# Shaping a nanobody around a toxin's tryptophan

A tryptophan, large, flat and aromatic, stands out on one helix of the target, a RelE/ParE family toxin from a type II toxin-antitoxin system of Flavobacteriales. The binder was a 126-residue nanobody (VHH). Every structure and binding change described here came from computer modelling, not from experiment.

Target sequence: MDYKISREAQNDMEHIWLYTLKTWSAKQADLYYNLLIDAIEDLAQNPTQGIDYSRVREGYYKAKMKSHFIFYRIKEDENCIEIIRILHQQMDIDTHLRSE

Starting nanobody: QVQLVESGGGLVQAGGSLRLSCAASGNILSLRVVGWYRQTPGSQRELVATIGIDADGSAGNTNYVDSVKGRFTISGDNAKNTVYLQMSSLKPEDTAVYYCNLKQYEDYGPPKYEYWGQGTQVTVSS

Predicted complex (target, then binder):
Amino acid sequence: MDYKISREAQNDMEHIWLYTLKTWSAKQADLYYNLLIDAIEDLAQNPTQGIDYSRVREGYYKAKMKSHFIFYRIKEDENCIEIIRILHQQMDIDTHLRSE
Amino acid sequence: QVQLVESGGGLVQAGGSLRLSCAASGNILSLRVVGWYRQTPGSQRELVATIGIDADGSAGNTNYVDSVKGRFTISGDNAKNTVYLQMSSLKPEDTAVYYCNLKQYEDYGPPKYEYWGQGTQVTVSS
Repeated sequence: MDYKISREAQNDMEHIWLYTLKTWSAKQADLYYNLLIDAIEDLAQNPTQGIDYSRVREGYYKAKMKSHFIFYRIKEDENCIEIIRILHQQMDIDTHLRSE
Repeated sequence: QVQLVESGGGLVQAGGSLRLSCAASGNILSLRVVGWYRQTPGSQRELVATIGIDADGSAGNTNYVDSVKGRFTISGDNAKNTVYLQMSSLKPEDTAVYYCNLKQYEDYGPPKYEYWGQGTQVTVSS
């Protein structure tokens, strides 16, 4: 499948990149950003590998990538996945998902 | 467990220099942030400087509080698990107990472990 990244997920990735840049280096920030992109591409190729998260948010899937969860929906009519949020596993996920 | 041993404090005249050392031993994760904080009586600990240490052990980004920019330099020697604070152009206002702080990370999220040293006194006389 193809993939698309929501505006909020783009902001999540930018915040992760900036945090990593300020803390360590551009090298570490780019490394982790590329790992996030690689994980998204892998999810697009195997969309059902994530955990069905519908009990918490209807239609959502959750996949873990290191310290972050990637939340996405499968849009079968469009033959793509939509990346909704990328949240740290220690965050209050319910609160952050409610922002939409 | 990790232990932090600070050294290099003491009495110095204004305009002088000191180099603080923070040697870490024990089970040290590769991705980490080492910081120097200082505290005067009656105040909270103030951040002075930080250095990030990348996953491959190389020194990463440094950050300084405005009051020490251009006078203090933080650096690391990963082979010795030691971080230094080179203090130059010292002022009486720099008089404080200086504490080493180590934050250890398993990944790019919040720190998993945090450690503090016992502190070393720096006294700057005029």

Numbering runs sequentially along each chain, not by an antibody scheme. In the starting model, all three CDR loops and framework residue N61 met the target's tryptophan, W24, while CDR3 also reached target S67, H88 and Q90. Each mutant was built on, and compared with, the best design up to that point, called the baseline.

## 1. Y105V and Y108F

Both CDR3 tyrosines rested against target W24; Y108 also touched target T20 and Y32 and hydrogen-bonded to Q28. Modelled with the target, the Y105V/Y108F mutant was seemingly a much stronger binder, and it became the baseline.

V105 still met W24, and F108 lay among T20, W24, Q28 and Y32. Binder D54 switched its hydrogen bond from target S25 to Q28, and binder D56 lost a salt bridge to target K27. Less polar side chains may suit these aromatic surroundings, though neither mutation could be credited separately.

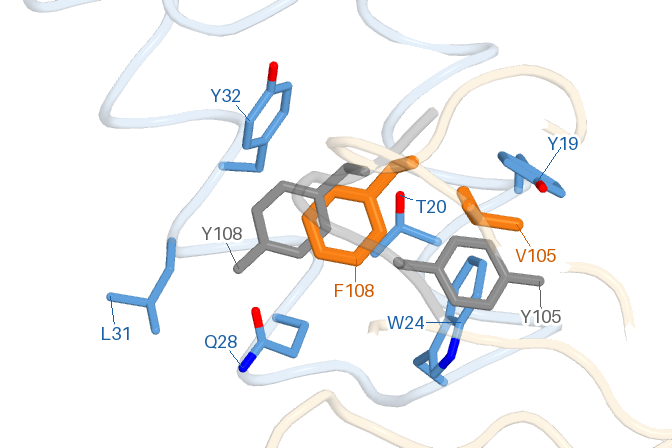
Y105V and Y108F near target T20, W24, Q28 and Y32, with old side chains in gray, new ones in orange and target residues in blue. Each close-up shows one of several predicted models, with close polar atoms joined by dashes; the text follows the consensus of the predictions, so the two can differ.

## 2. D54T and E106L

D54, in CDR2, hydrogen-bonded to target Q28, while E106, in CDR3, bonded to target Q89 and, through its backbone, to H88. The complex bearing D54T and E106L was likely looser than the baseline's.

T54 leaned on W24 and Q28 without a hydrogen bond, and L106 kept only the backbone bond. Removing either carboxylate's polar link could account for the decline.

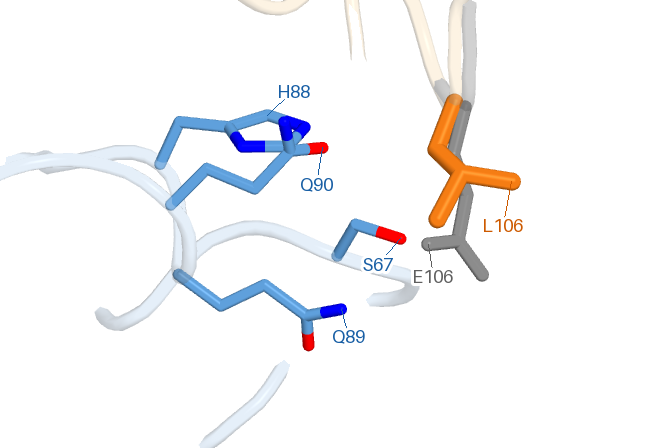
E106L beside target S67, H88, Q89 and Q90.

## 3. R32F and P110Y

The backbone of binder R32, in CDR1, bonded to target W24; P110, in CDR3, sat against target H88 and made a backbone bond to Q90. When introduced together, R32F and P110Y severely impaired predicted binding.

F32 preserved its backbone bond. Y110 touched H88 and M91 but lost the Q90 bond, and binder E106 let go of H88 and Q89. Replacing the rigid proline may have reshaped CDR3, although R32F could have contributed.

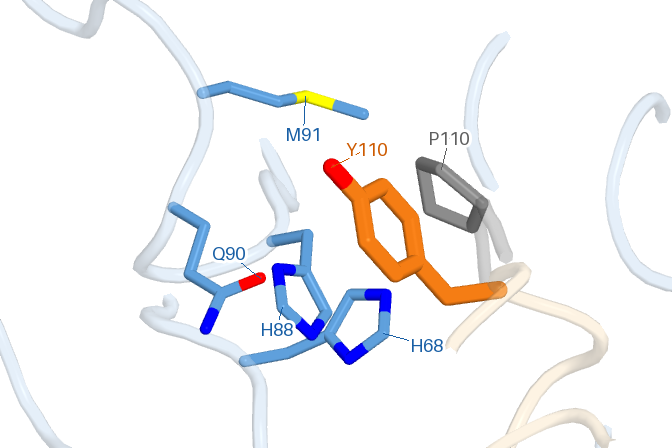
P110Y among target H68, H88, Q90 and M91.

## 4. F108Y and G109L

Binder F108 nestled among target T20, W24, Q28 and Y32, and the backbone of G109 bonded to target Y19. Introducing F108Y and G109L brought a steep decline in predicted binding.

The model could not place this mutant reliably. Tyrosine at 108 had been accommodated in the starting design, so suspicion fell more on G109L, as glycine allows backbone turns that leucine resists.

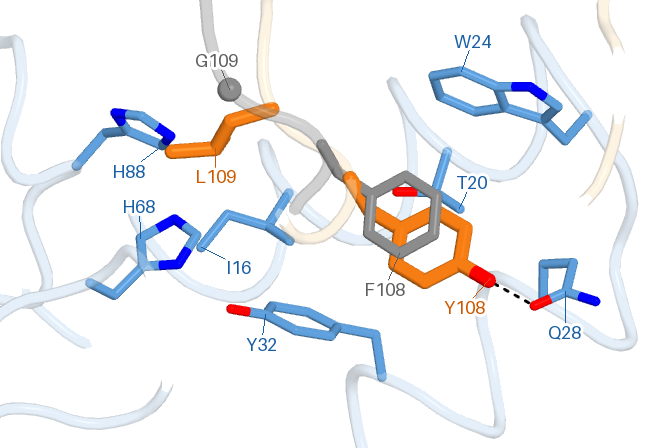
F108Y and G109L with target T20, W24, Y32, H68 and H88.

## 5. D54W and F108L

Binder D54 and F108 both met target Q28, the first by a hydrogen bond and the second with its ring. D54W and F108L left the modelled hold on the target far looser than the baseline's.

No dependable binding arrangement emerged. An oversized residue at 54, a missing ring at 108, or both could have been responsible.

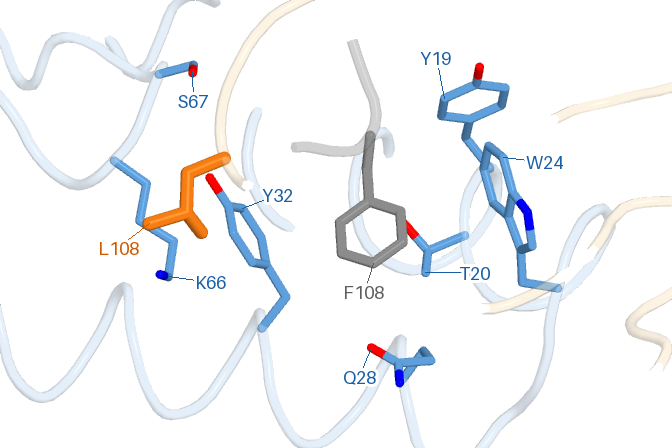
F108L, laid onto the baseline's pose, near target T20, W24, Q28 and Y32.

## 6. Q104E

Q104, in CDR3, had no persistent contact with the target. The Q104E form was predicted to perform better than the baseline, and it took over that role, carrying Y105V and Y108F along.

E104 made no steady contact either, though binder V33 now touched target T23. The contacts hardly explained the gain; an effect on loop shape or overall charge was possible.

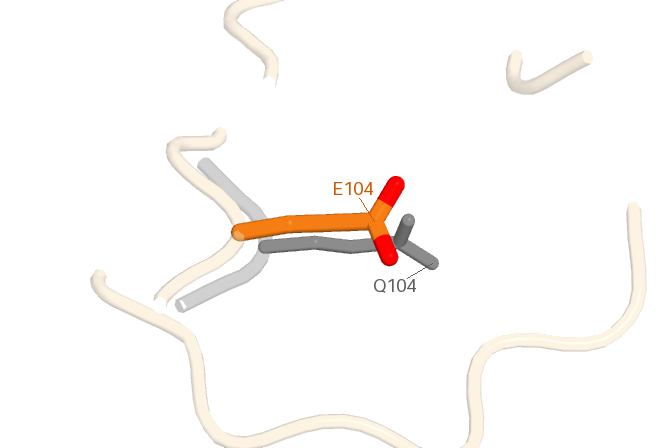
Q104E, with no target residue near enough to draw.

## 7. R32N and F108Q

Binder R32 held target W24 through its backbone, and F108 met it with its ring. In the modelled complex, the R32N/F108Q mutant appeared to be a weaker binder.

N32 kept the backbone bond. Q108 touched target I16, T20 and Y32 but no longer W24 or Q28. A flexible amide was probably a poor substitute for a ring, though this pair alone could not establish that.

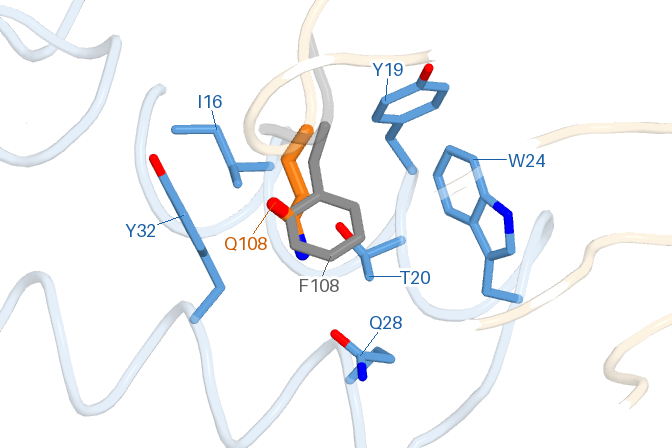
F108Q among target I16, T20, W24, Q28 and Y32.

## 8. F108G

This mutation removed the whole side chain lying between target T20, W24, Q28 and Y32. The complex formed with F108G was likely much looser than the baseline's.

Its geometry could not be predicted with confidence. As a lone change, it argued that F108 anchored the interface, with glycine presumably leaving a hollow and a floppier loop.

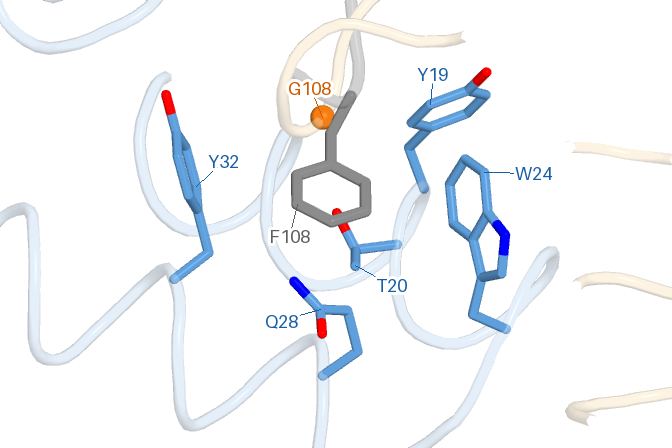
F108G facing target Y19, T20, W24, Q28 and Y32.

## 9. D107Y

D107, in CDR3, lay against target Y32, K66 and S67, hydrogen-bonding to the serine's side chain and backbone. Introduced into the baseline, D107Y sharply impaired modelled binding.

Y107 sat instead against target T20 and Y32 and bonded to Q28, while F108 shifted toward I16 and H68. The tyrosine apparently gave up the aspartate's polar niche and intruded on its neighbour's space.

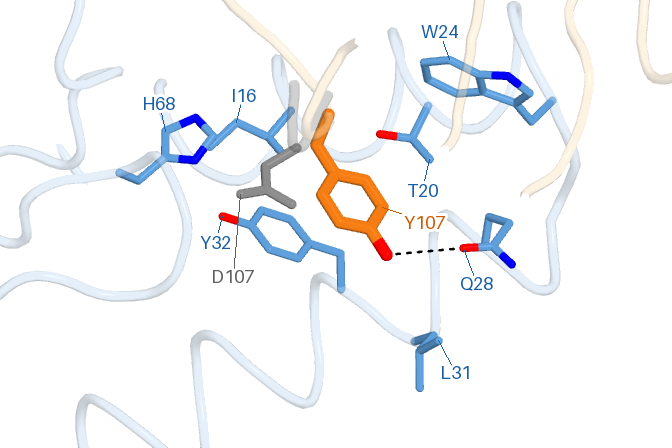
D107Y near target T20, W24, Q28 and Y32.

## 10. V33Y and G109A

V33, in CDR1, touched target T23 and W24, and binder G109 made its backbone bond to target Y19. With V33Y and G109A came a large drop in expected binding.

The nanobody found no convincing position on the target. Tyrosine may have crowded W24, or even a methyl group at 109 may have strained the loop; the pairing left this open.

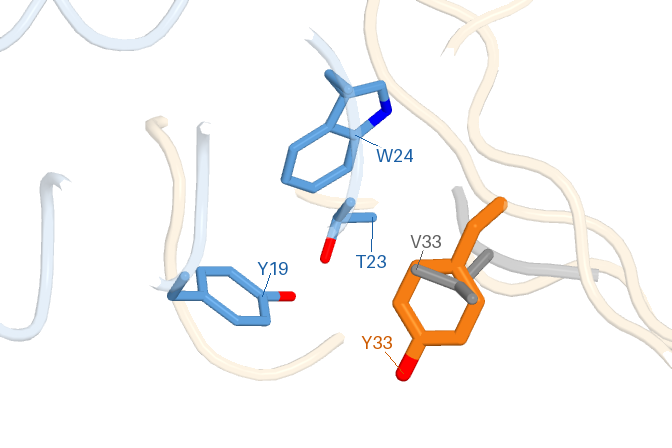
V33Y beside target Y19, T23 and W24.

## 11. V33T and G52H

Binder V33 rested on target T23 and W24, which G52, in CDR2, only grazed. V33T and G52H left the predicted grip much looser than the baseline's.

The model gave no trustworthy contacts. Threonine is about the size of valine, so the added histidine ring seemed the likelier problem.

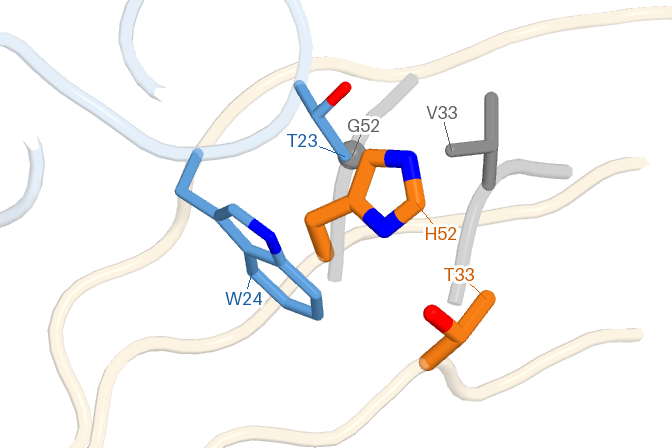
V33T and G52H next to target T23 and W24.

## 12. L31V and G52H

Binder L31, in CDR1, lay against target W24, and G52 brushed T23 and W24. Against the target, the L31V/G52H form was computed to perform far worse than the baseline.

Placement was again uncertain. The recurrence of G52H suggested little room at 52, although shortening L31 may also have mattered.

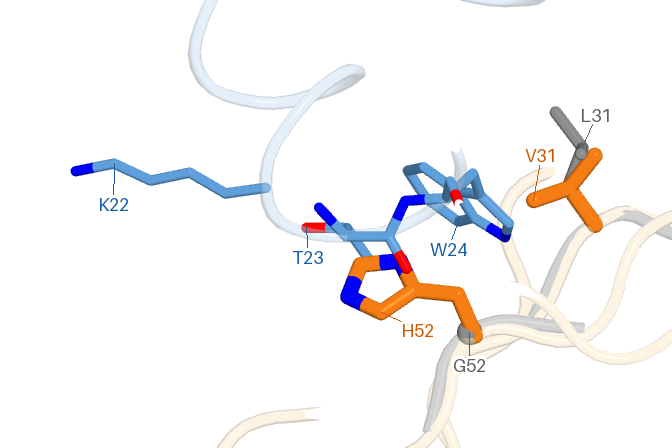
L31V and G52H, superimposed on the baseline's pose, near target K22, T23 and W24.

## 13. R32N

Binder R32's one link to the target was its backbone bond to W24. Modelled in the complex, the R32N mutant was seemingly about as good a binder as the baseline, which stayed in place.

Asparagine kept that bond, so arginine's side chain looked dispensable. The hydrogen bonds from binder D54 to target Q28 and from binder N61 to target T23 disappeared without evident net cost. This pointed to F108Q as the cause of mutant 7's decline.

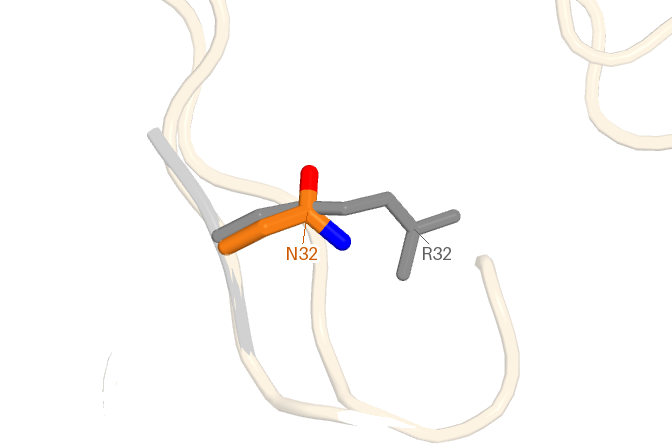
R32N, with no target residue close enough to show.

## 14. F108P

The ring of binder F108 spanned target T20, W24, Q28 and Y32. With F108P, the complex was likely far looser than with the baseline.

P108 touched target Y19, T20 and Y32 but, like glutamine, missed W24 and Q28. Being nonpolar was apparently not enough: proline lacks the reach of an aromatic ring and also constrains the backbone.

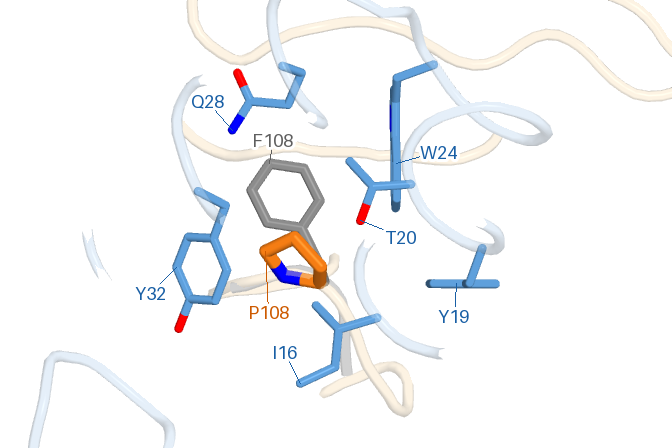
F108P among target Y19, T20, W24, Q28 and Y32.

## 15. G52S and D107E

Binder G52 skimmed target T23 and W24, while D107 touched target Y32 and K66 and hydrogen-bonded to S67. Once introduced, G52S and D107E greatly weakened predicted binding.

The model settled on no reliable complex. Both mutations added only a little bulk and the charge was unchanged, suggesting a close fit at one or both positions.

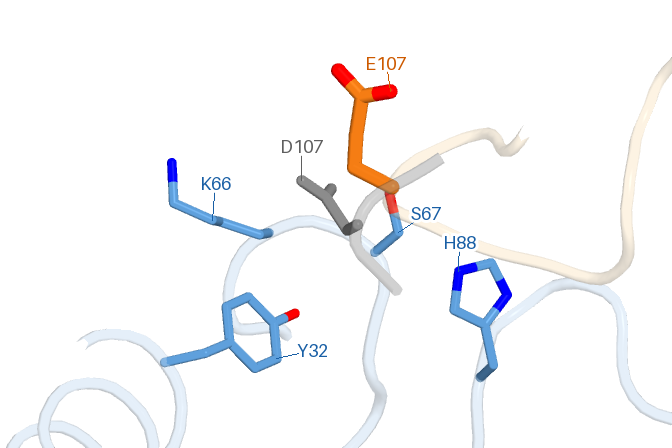
D107E, placed on the baseline's pose, near target Y32, K66, S67 and H88.

## 16. V33S

The branched side chain of binder V33 sat against target T23 and W24. Introducing V33S gave no appreciable shift in predicted binding, and valine was retained.

S33 made only glancing contact with both, so valine's packing probably contributed little. Tolerance of a small polar residue here strengthened the case against G52H in mutant 11.

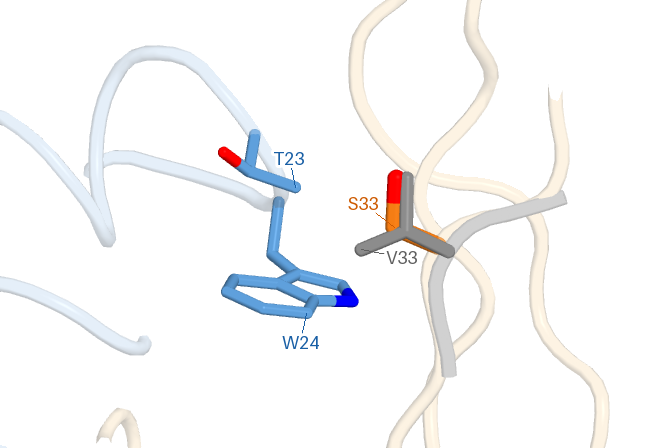
V33S beside target T23 and W24.

## 17. P111A

P111, in CDR3, made a backbone hydrogen bond to target Q90. P111A left the modelled hold essentially as it was, and the mutation was not carried forward.

A111 scarcely reached Q90, suggesting that neither this bond nor the proline ring was essential.

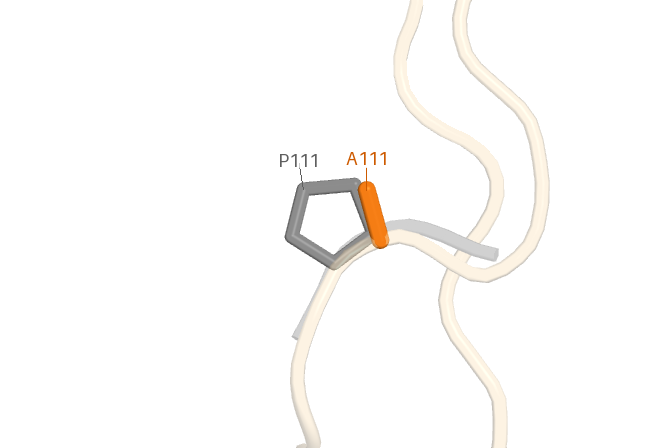
P111A, with no target residue within drawing distance.

## The resulting design

The best design was mutant 6, carrying Q104E, Y105V and Y108F. Its interface was modelled with confidence, and it was predicted to bind far better than the starting nanobody.

Final sequence: QVQLVESGGGLVQAGGSLRLSCAASGNILSLRVVGWYRQTPGSQRELVATIGIDADGSAGNTNYVDSVKGRFTISGDNAKNTVYLQMSSLKPEDTAVYYCNLKEVEDFGPPKYEYWGQGTQVTVSS

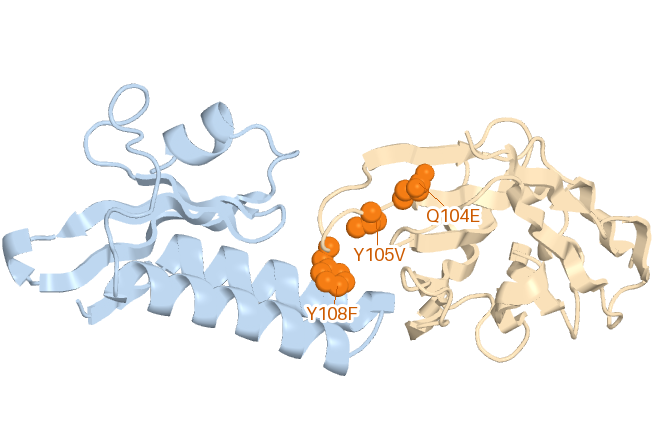
The whole final complex, with the target in pale blue, the binder in pale orange and side chains differing from the start as orange spheres.

## What this target wants

The predictions favored enclosing target W24, with binder L31, V33, N61 and V105 against it and the backbones of R32, I53 and N61 bonding to it. The clearest side-chain preferences lay in CDR3: an aromatic ring at 108, best as phenylalanine alongside V105, to fill the space among target T20, W24, Q28 and Y32, and a short aspartate at 107 to engage target S67. Glutamate at 104 was also favored, for reasons the contacts left unclear.

The models argued against glycine, proline or glutamine at 108 and tyrosine at 107. Every mutant that replaced G52 or G109 was predicted to bind far worse, so both glycines looked worth keeping, though neither was changed alone. Similar paired evidence supported retaining D54, E106 and P110. Positions 32, 33 and 111 appeared more forgiving, accepting asparagine, serine and alanine respectively with little predicted change.